Designing a nanobody against a putative pterin-4-alpha-carbinolamine dehydratase

The chemical problem at this site is that greasy and charged groups lie side by side. Leucine, isoleucine and proline are spread over a helix, a loop and a strand, with acidic and basic side chains around them. A binder has to cover the hydrocarbon without leaving polar groups buried and unpartnered.

The target is a bacterial protein with this sequence: MTAQELAQQHCTPQKGAHKRLSGETLAKHLLTVPGWIEADNHIAKDFQFTDYEQVVGFVNQVAALATAEDHHPDIMFGFNRVRIVFTTHSVRGVSMNDLICAARIEAMRSA

The starting nanobody is: QVQLQESGGGLVQAGGSLRLSCAASGTIRRILEMGWYRQAPGKERELVAGITSKGVAAYADSVKGRFTISRDNAKNTVYLQMNSLKPEDTAVYYCAVTAIAVGSGGWMDDYWGQGTQVTVSS

Predicted complex (target, then binder):
Amino acid sequence: MTAQELAQQHCTPQKGAHKRLSGETLAKHLLTVPGWIEADNHIAKDFQFTDYEQVVGFVNQVAALATAEDHHPDIMFGFNRVRIVFTTHSVRGVSMNDLICAARIEAMRSA
Amino acid sequence: QVQLQESGGGLVQAGGSLRLSCAASGTIRRILEMGWYRQAPGKERELVAGITSKGVAAYADSVKGRFTISRDNAKNTVYLQMNSLKPEDTAVYYCAVTAIAVGSGGWMDDYWGQGTQVTVSS
Repeated sequence: MTAQELAQQHCTPQKGAHKRLSGETLAKHLLTVPGWIEADNHIAKDFQFTDYEQVVGFVNQVAALATAEDHHPDIMFGFNRVRIVFTTHSVRGVSMNDLICAARIEAMRSA
Repeated sequence: QVQLQESGGGLVQAGGSLRLSCAASGTIRRILEMGWYRQAPGKERELVAGITSKGVAAYADSVKGRFTISRDNAKNTVYLQMNSLKPEDTAVYYCAVTAIAVGSGGWMDDYWGQGTQVTVSS
């Protein structure tokens, strides 16, 4: 499944351990969204910008996406960098929702 | 600062093998993920293979079973062993690394190599 195909999907309720991604399955999906890494049952990427106005704009775009998908990351940001962190609490790890949102964020930056 | 140096590309006949290397150098605090991407003329860059810091490898379907990714953490180097090469594998191959540089404040960045040409003749 390509990043473009992932970005066209929408988040859905993830219930049960069988929805958790791990091992080669998770690693393969992460290859489609370069720069996103897995750590501690979360996926994360750092983004760099030239100024704080671009940072705030990006953060607001991500917040709007999260609201629309009802799937919310942790966001940390400073003067010229943003860290976006996703996890799915109901599966205690990474689910397809995390990857869909990662792919949607990548698509936002390409547009 | 992190710099990537790719090597091992070239011209090979179909069915042959090549081994690509990519060494990361500079002021590196930690290397997280390493991988290979490729771009054929007129096409978008596509993933080929990636390997996590824990050594978990993943492959694009088009190369699975023929290519093997590995990494040497002591040398900050990632390898791509390419066997049973086909003309459709012809592309510029790019090394990519996600790393934390010394002085980055703990932030991750993506680094890309300049690319190395792989040409597979029929």

Numbering is sequential along each chain, with no antibody scheme applied. All structures and binding outcomes here are computer predictions, and none has been measured. Each variant is built on and compared with the incumbent, meaning the best design so far.

The first mutation is W107A in the binder's CDR3, where the tryptophan lies against target D46, R81, V82 and R83. Were the binder to take it on, the predicted result would be a loss of binding. No reliable pose emerges, probably because a methyl group cannot cover the strand surface that the indole spans.

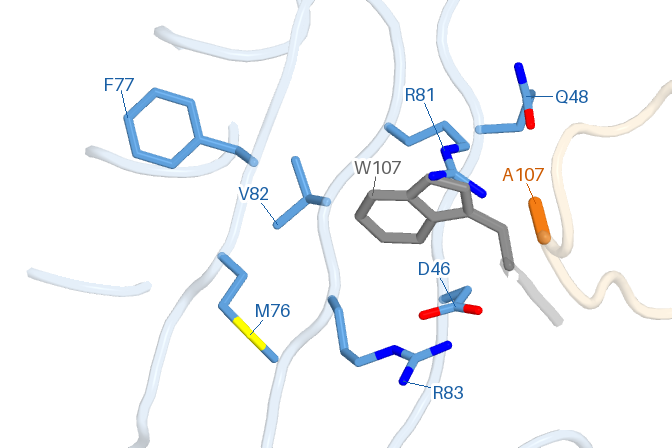
W107A near target D46, R81, V82 and R83, with the old side chain gray, the new one orange and target residues blue. Throughout, dashed lines are the polar contacts of just the one model drawn; the text counts only contacts that most of the models share.

W107F puts a smaller aromatic ring in place of that same indole. This variant is predicted to bind less tightly than the incumbent, and the model cannot place it with confidence. Aromatic character alone seems insufficient, so the indole's extra area may matter.

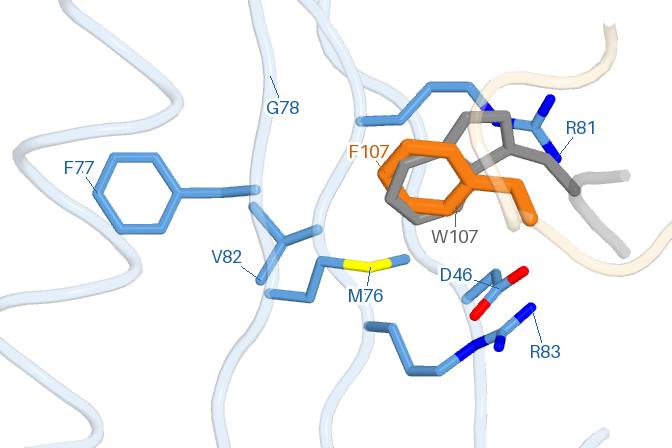
W107F with target D46, M76, R81 and R83.

Next, E33Y is paired with M108Q. Binder E33, in CDR1, touches target I37, while M108, in CDR3, rests on target I37, A44, K45 and D46 and makes a backbone hydrogen bond with D46. Engineered into the incumbent, the pair is predicted to loosen binding. The pose is uncertain, and this variant cannot separate the two mutations.

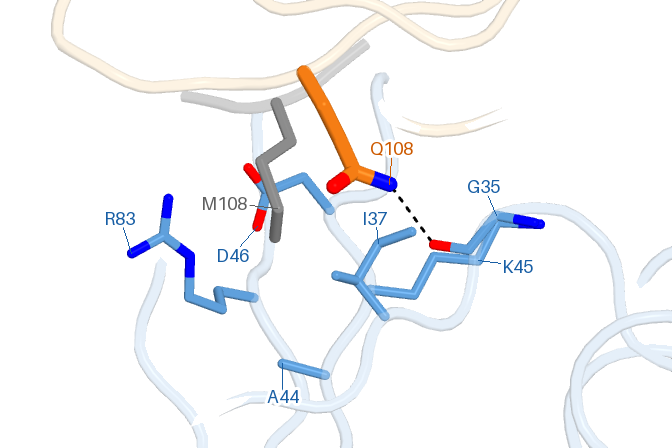
M108Q from the paired variant, with target I37, A44, K45 and D46.

L32V shortens a CDR1 leucine that leans on target I37. It is expected to lower affinity, and it yields no dependable pose. Valine is still hydrophobic, but may not reach the isoleucine.

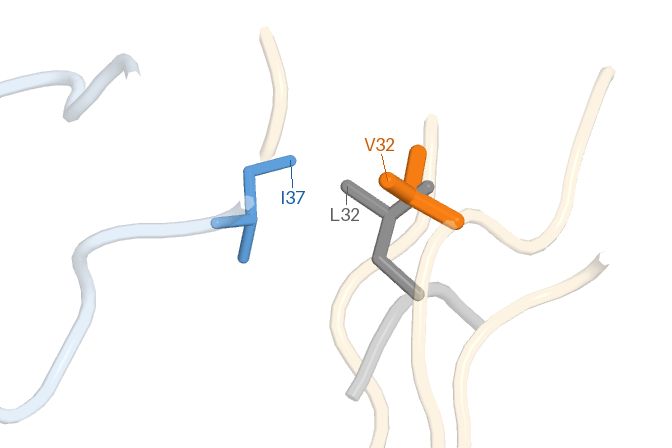
L32V beside target I37.

Y59F comes together with G106L. Binder Y59, in CDR2, grazes target K28 and L31, and G106, in CDR3, hydrogen bonds through its backbone to target R83. Should both be adopted, the model expects the target to be held more weakly. With two changes and no trustworthy pose, the cause stays open.

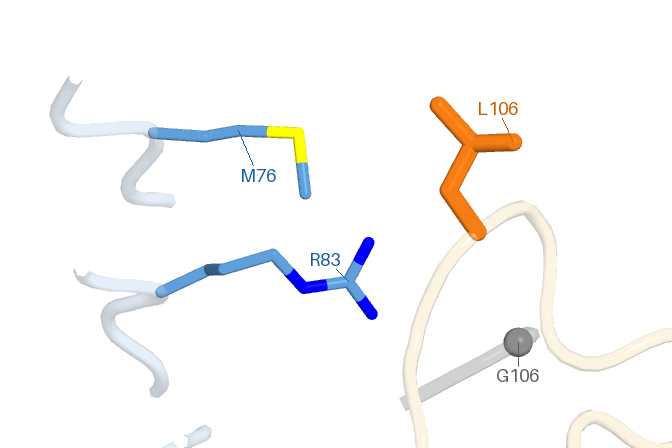
G106L with target M76 and R83.

G50S adds a small polar side chain to CDR2, where the glycine only brushes target L31. Were the binder to accept it, the computed result would be weaker binding, with no settled pose. Space beside that leucine may be tight.

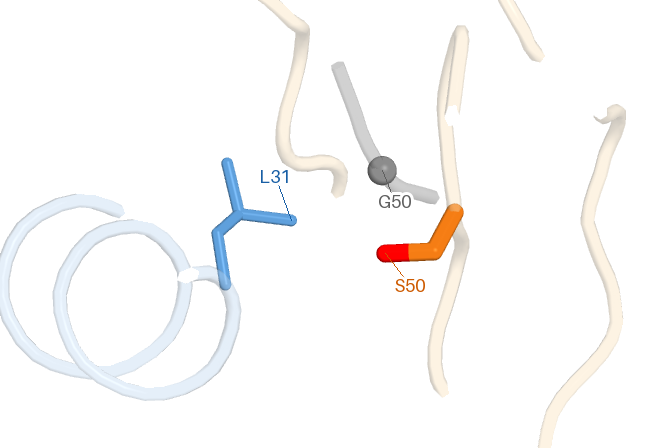
G50S beside target L31.

M108Q now appears by itself, replacing the methionine that lies across target I37, A44, K45 and D46. Taken alone, it is expected to bind less tightly than the incumbent, and its placement is unresolved. Glutamine is similar in length, so the likely trouble is a polar amide where a flexible, nonpolar chain fits. This mutation could account for the earlier loss with E33Y.

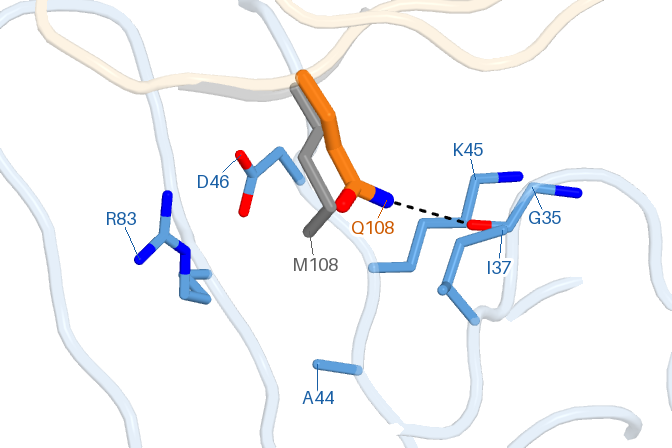
M108Q with target I37, A44, K45 and D46.

L32V and M108F together alter two binder residues that share target I37. Introduced into the incumbent, they are predicted to loosen binding, again without a reliable pose. L32V is already unfavorable alone, so this says little about phenylalanine at 108.

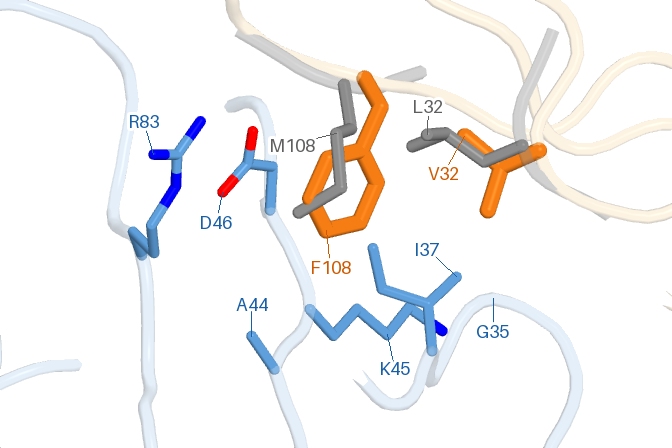
M108F and L32V with target I37, A44, K45 and D46.

A58P changes a CDR2 alanine that sits against A27, K28 and L31 of the target helix. It is expected to reduce affinity, and no convincing complex forms in the model. Proline restricts the backbone and removes its NH, which could distort this part of the binder.

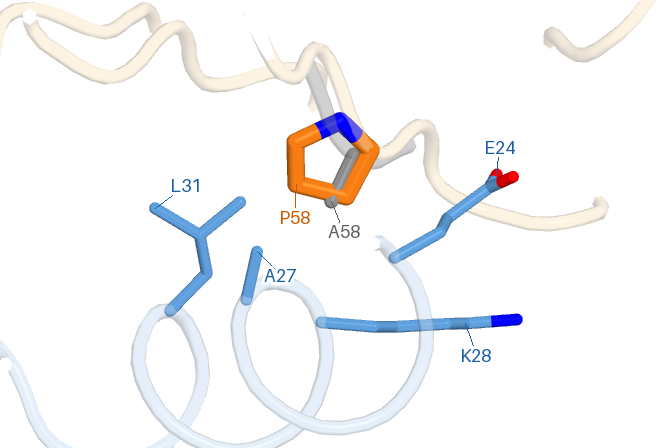
A58P with target A27, K28 and L31.

W107N swaps the indole on target D46 and R81 to R83 for a small amide. Should it be adopted, the predicted hold on the target is weaker, and the pose is doubtful. Hydrogen bonding ability apparently does not make up for lost surface, even among charged neighbors.

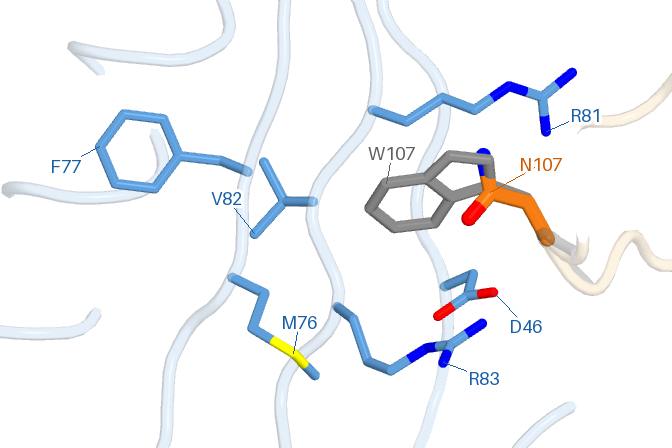
W107N laid onto the earlier design's pose, with target D46, R81, V82 and R83.

D110M replaces a CDR3 aspartate that makes only glancing contact with target P34, G35 and K45. Were the binder to take it on, the predicted result would be a large improvement in binding. The methionine settles against P34. A carboxylate is costly to strip of water beside a proline ring, so a nonpolar chain plausibly suits this loop better. This variant becomes the incumbent.

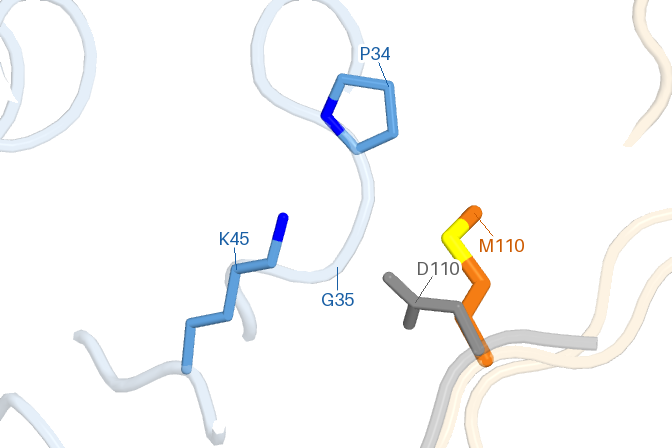
D110M with target P34, G35 and K45.

G50L is combined with W107V. The glycine skims target L31, and in this incumbent the tryptophan covers target D46, M76, R81, V82 and R83. The variant is predicted to bind less tightly, so it is dropped. L50 reaches target L30 and L31, and binder A58 picks up L31, but binder Y37 loses target P34, and V107 touches only D46 and Q48. The shrunken footprint fits the other results at 107, although neither mutation is isolated here.

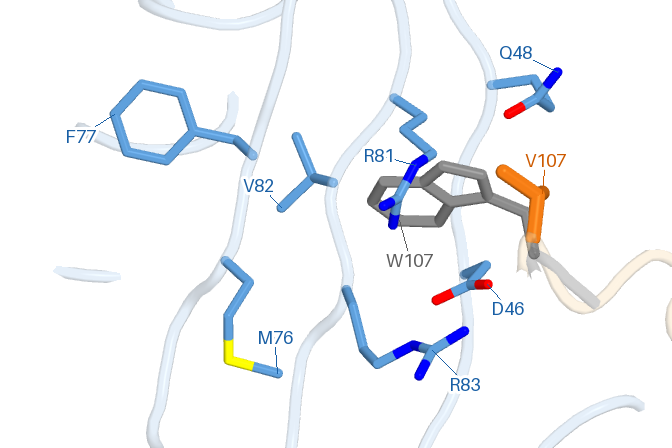
W107V with target D46, Q48, R81 and R83.

T98I makes a CDR3 residue that touches target I37 more hydrophobic. Engineered into the incumbent, it is predicted to leave binding about the same. The isoleucine keeps I37 and adds target G35, but an extra contact need not be a useful one. Threonine stays.

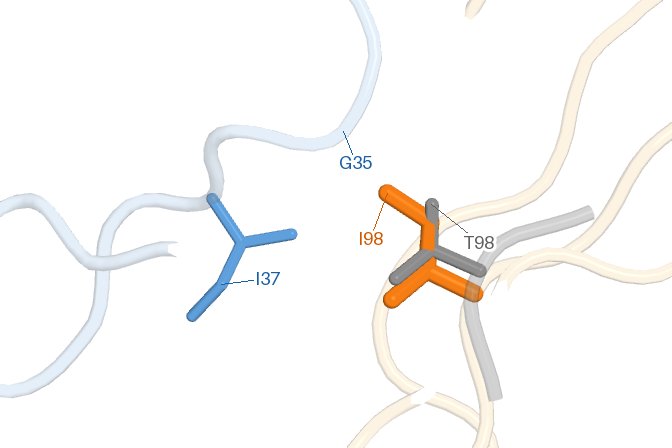
T98I with target G35 and I37.

L32G removes the CDR1 side chain that rests on target I37. It is expected to lower affinity sharply, and the model finds no credible pose. Together with L32V, this suggests that leucine's reach matters, and glycine may also make the loop floppier.

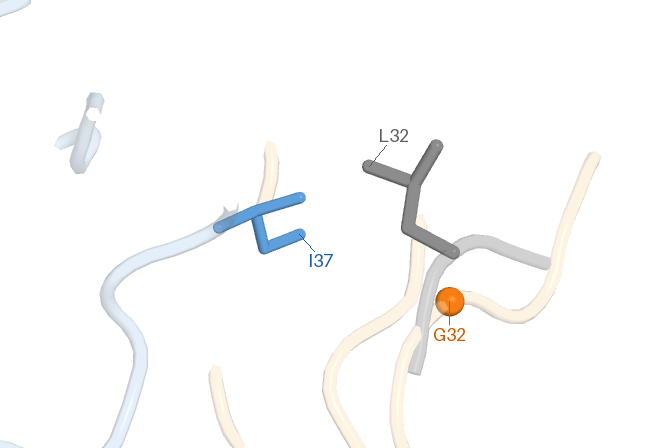
L32G beside target I37.

A57I enlarges a CDR2 residue that is barely in contact with target E24. Should it be adopted, the model expects the target to be held much more tightly. The isoleucine itself still only grazes E24, so its own contacts do not explain the gain. Elsewhere, binder E33 and Y37 now press on target L31, and E33 hydrogen bonds to the backbone of target G35. Perhaps the beta-branched residue steadies CDR2 and changes how the binder seats. The mutation is carried forward.

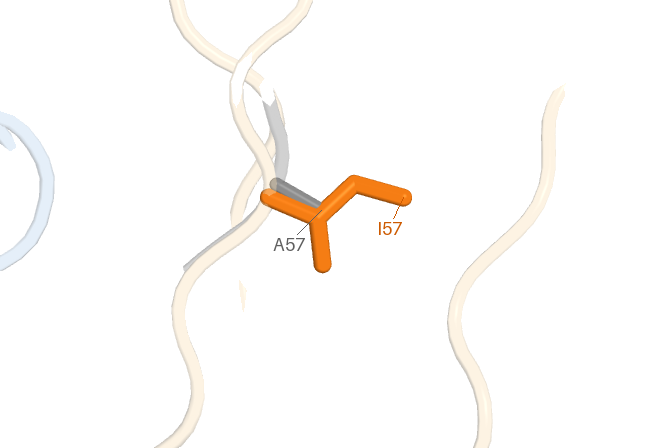
A57I, with no target residue close enough to be drawn.

E33Q arrives with M110L. Binder E33 lies on target L31 and I37 and bonds to the G35 backbone, while M110 sits on target P34. Were the binder to take on both, the predicted result would be tighter binding. Q33 keeps L31 and I37 and now bonds to the backbone of target W36, and L110 covers both P34 and G35. Binder V56 also gains target G23, and D109 gains target Q48. A neutral amide may be easier to bury than a carboxylate, and leucine may fit the loop more closely, but the credit cannot be divided. The pair enters the incumbent.

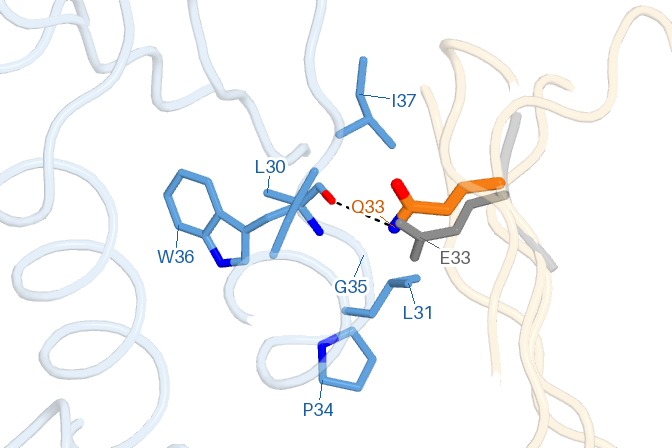
E33Q with target L31, G35, W36 and I37.

I57V is tried with D109E. Binder I57 grazes target E24, and D109, in CDR3, touches and hydrogen bonds to target Q48. This variant is expected to bind about as tightly as the incumbent. V57 still grazes E24, and E109 keeps contact with Q48 but loses the hydrogen bond. Unless the effects cancel, valine's branching serves at 57 and that bond contributes little. Neither mutation is kept.

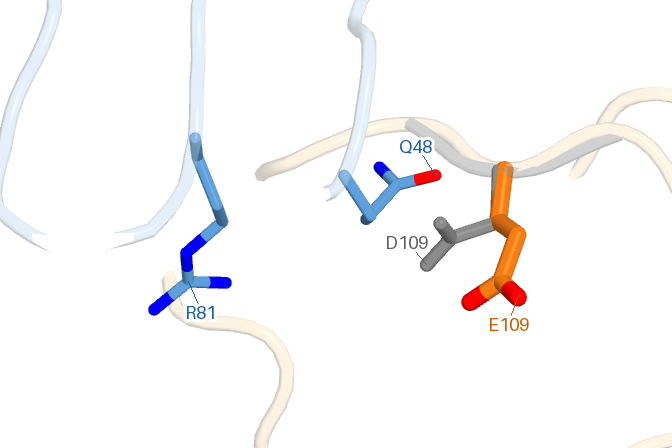
D109E with target Q48 and R81.

G106R puts a long, charged side chain on the CDR3 glycine whose backbone bonds to target R83. Built into the incumbent, it is predicted to preserve binding. The backbone bond survives, binder E44 gains target Q4, and binder D109 loses its packing against target Q48. A main-chain interaction can evidently tolerate a side chain here, so the earlier loss with Y59F and G106L cannot simply be blamed on bulk. The incumbent stands.

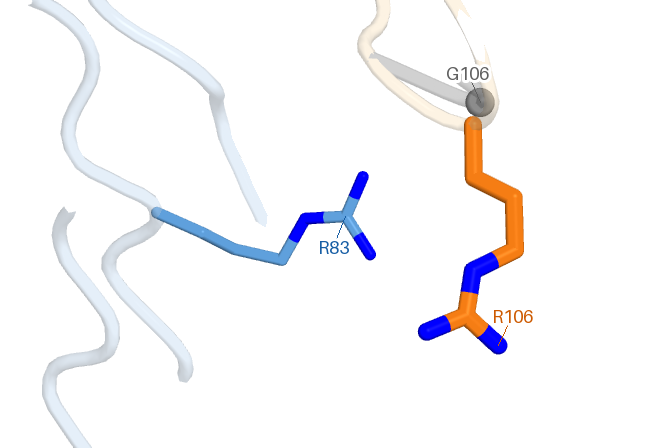
G106R beside target R83.

The best design overall carries E33Q, A57I and D110L. It has a confidently modelled interface and is predicted to bind far better than the start.

Its sequence is: QVQLQESGGGLVQAGGSLRLSCAASGTIRRILQMGWYRQAPGKERELVAGITSKGVIAYADSVKGRFTISRDNAKNTVYLQMNSLKPEDTAVYYCAVTAIAVGSGGWMDLYWGQGTQVTVSS

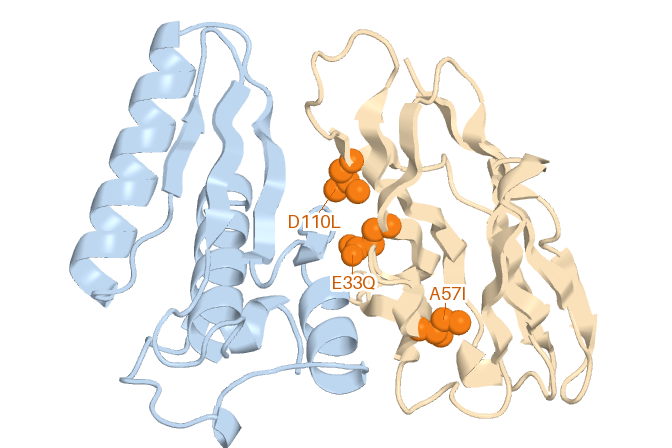
The final complex, with the target pale blue, the binder pale orange and the side chains that differ from the start as orange spheres.

For this target, the predictions favor nonpolar cover over L31, P34 and I37, with a broad aromatic group on the nearby strands. On the binder, that means leucine at 32 and methionine at 108 against target I37, tryptophan at 107 across target D46 and R81 to R83, and leucine or methionine at 110 on target P34. They also favor a beta-branched hydrophobic residue at binder 57, probably for an indirect reason, and glutamine at 33, though it is only seen alongside L110.

The modelled polar contacts include backbone hydrogen bonds from binder 106 and 108 to target R83 and D46, and a bond from binder Y37 to the target L31 backbone. Binder D61 and K64 form salt bridges with target K28 and E24, although no variant tests them. Binder positions 98 and 106, and probably 109, allow some change without predicted gain. The predictions argue against shrinking 32 or 107, and against glutamine at 108, aspartate at 110, serine at 50 and proline at 58.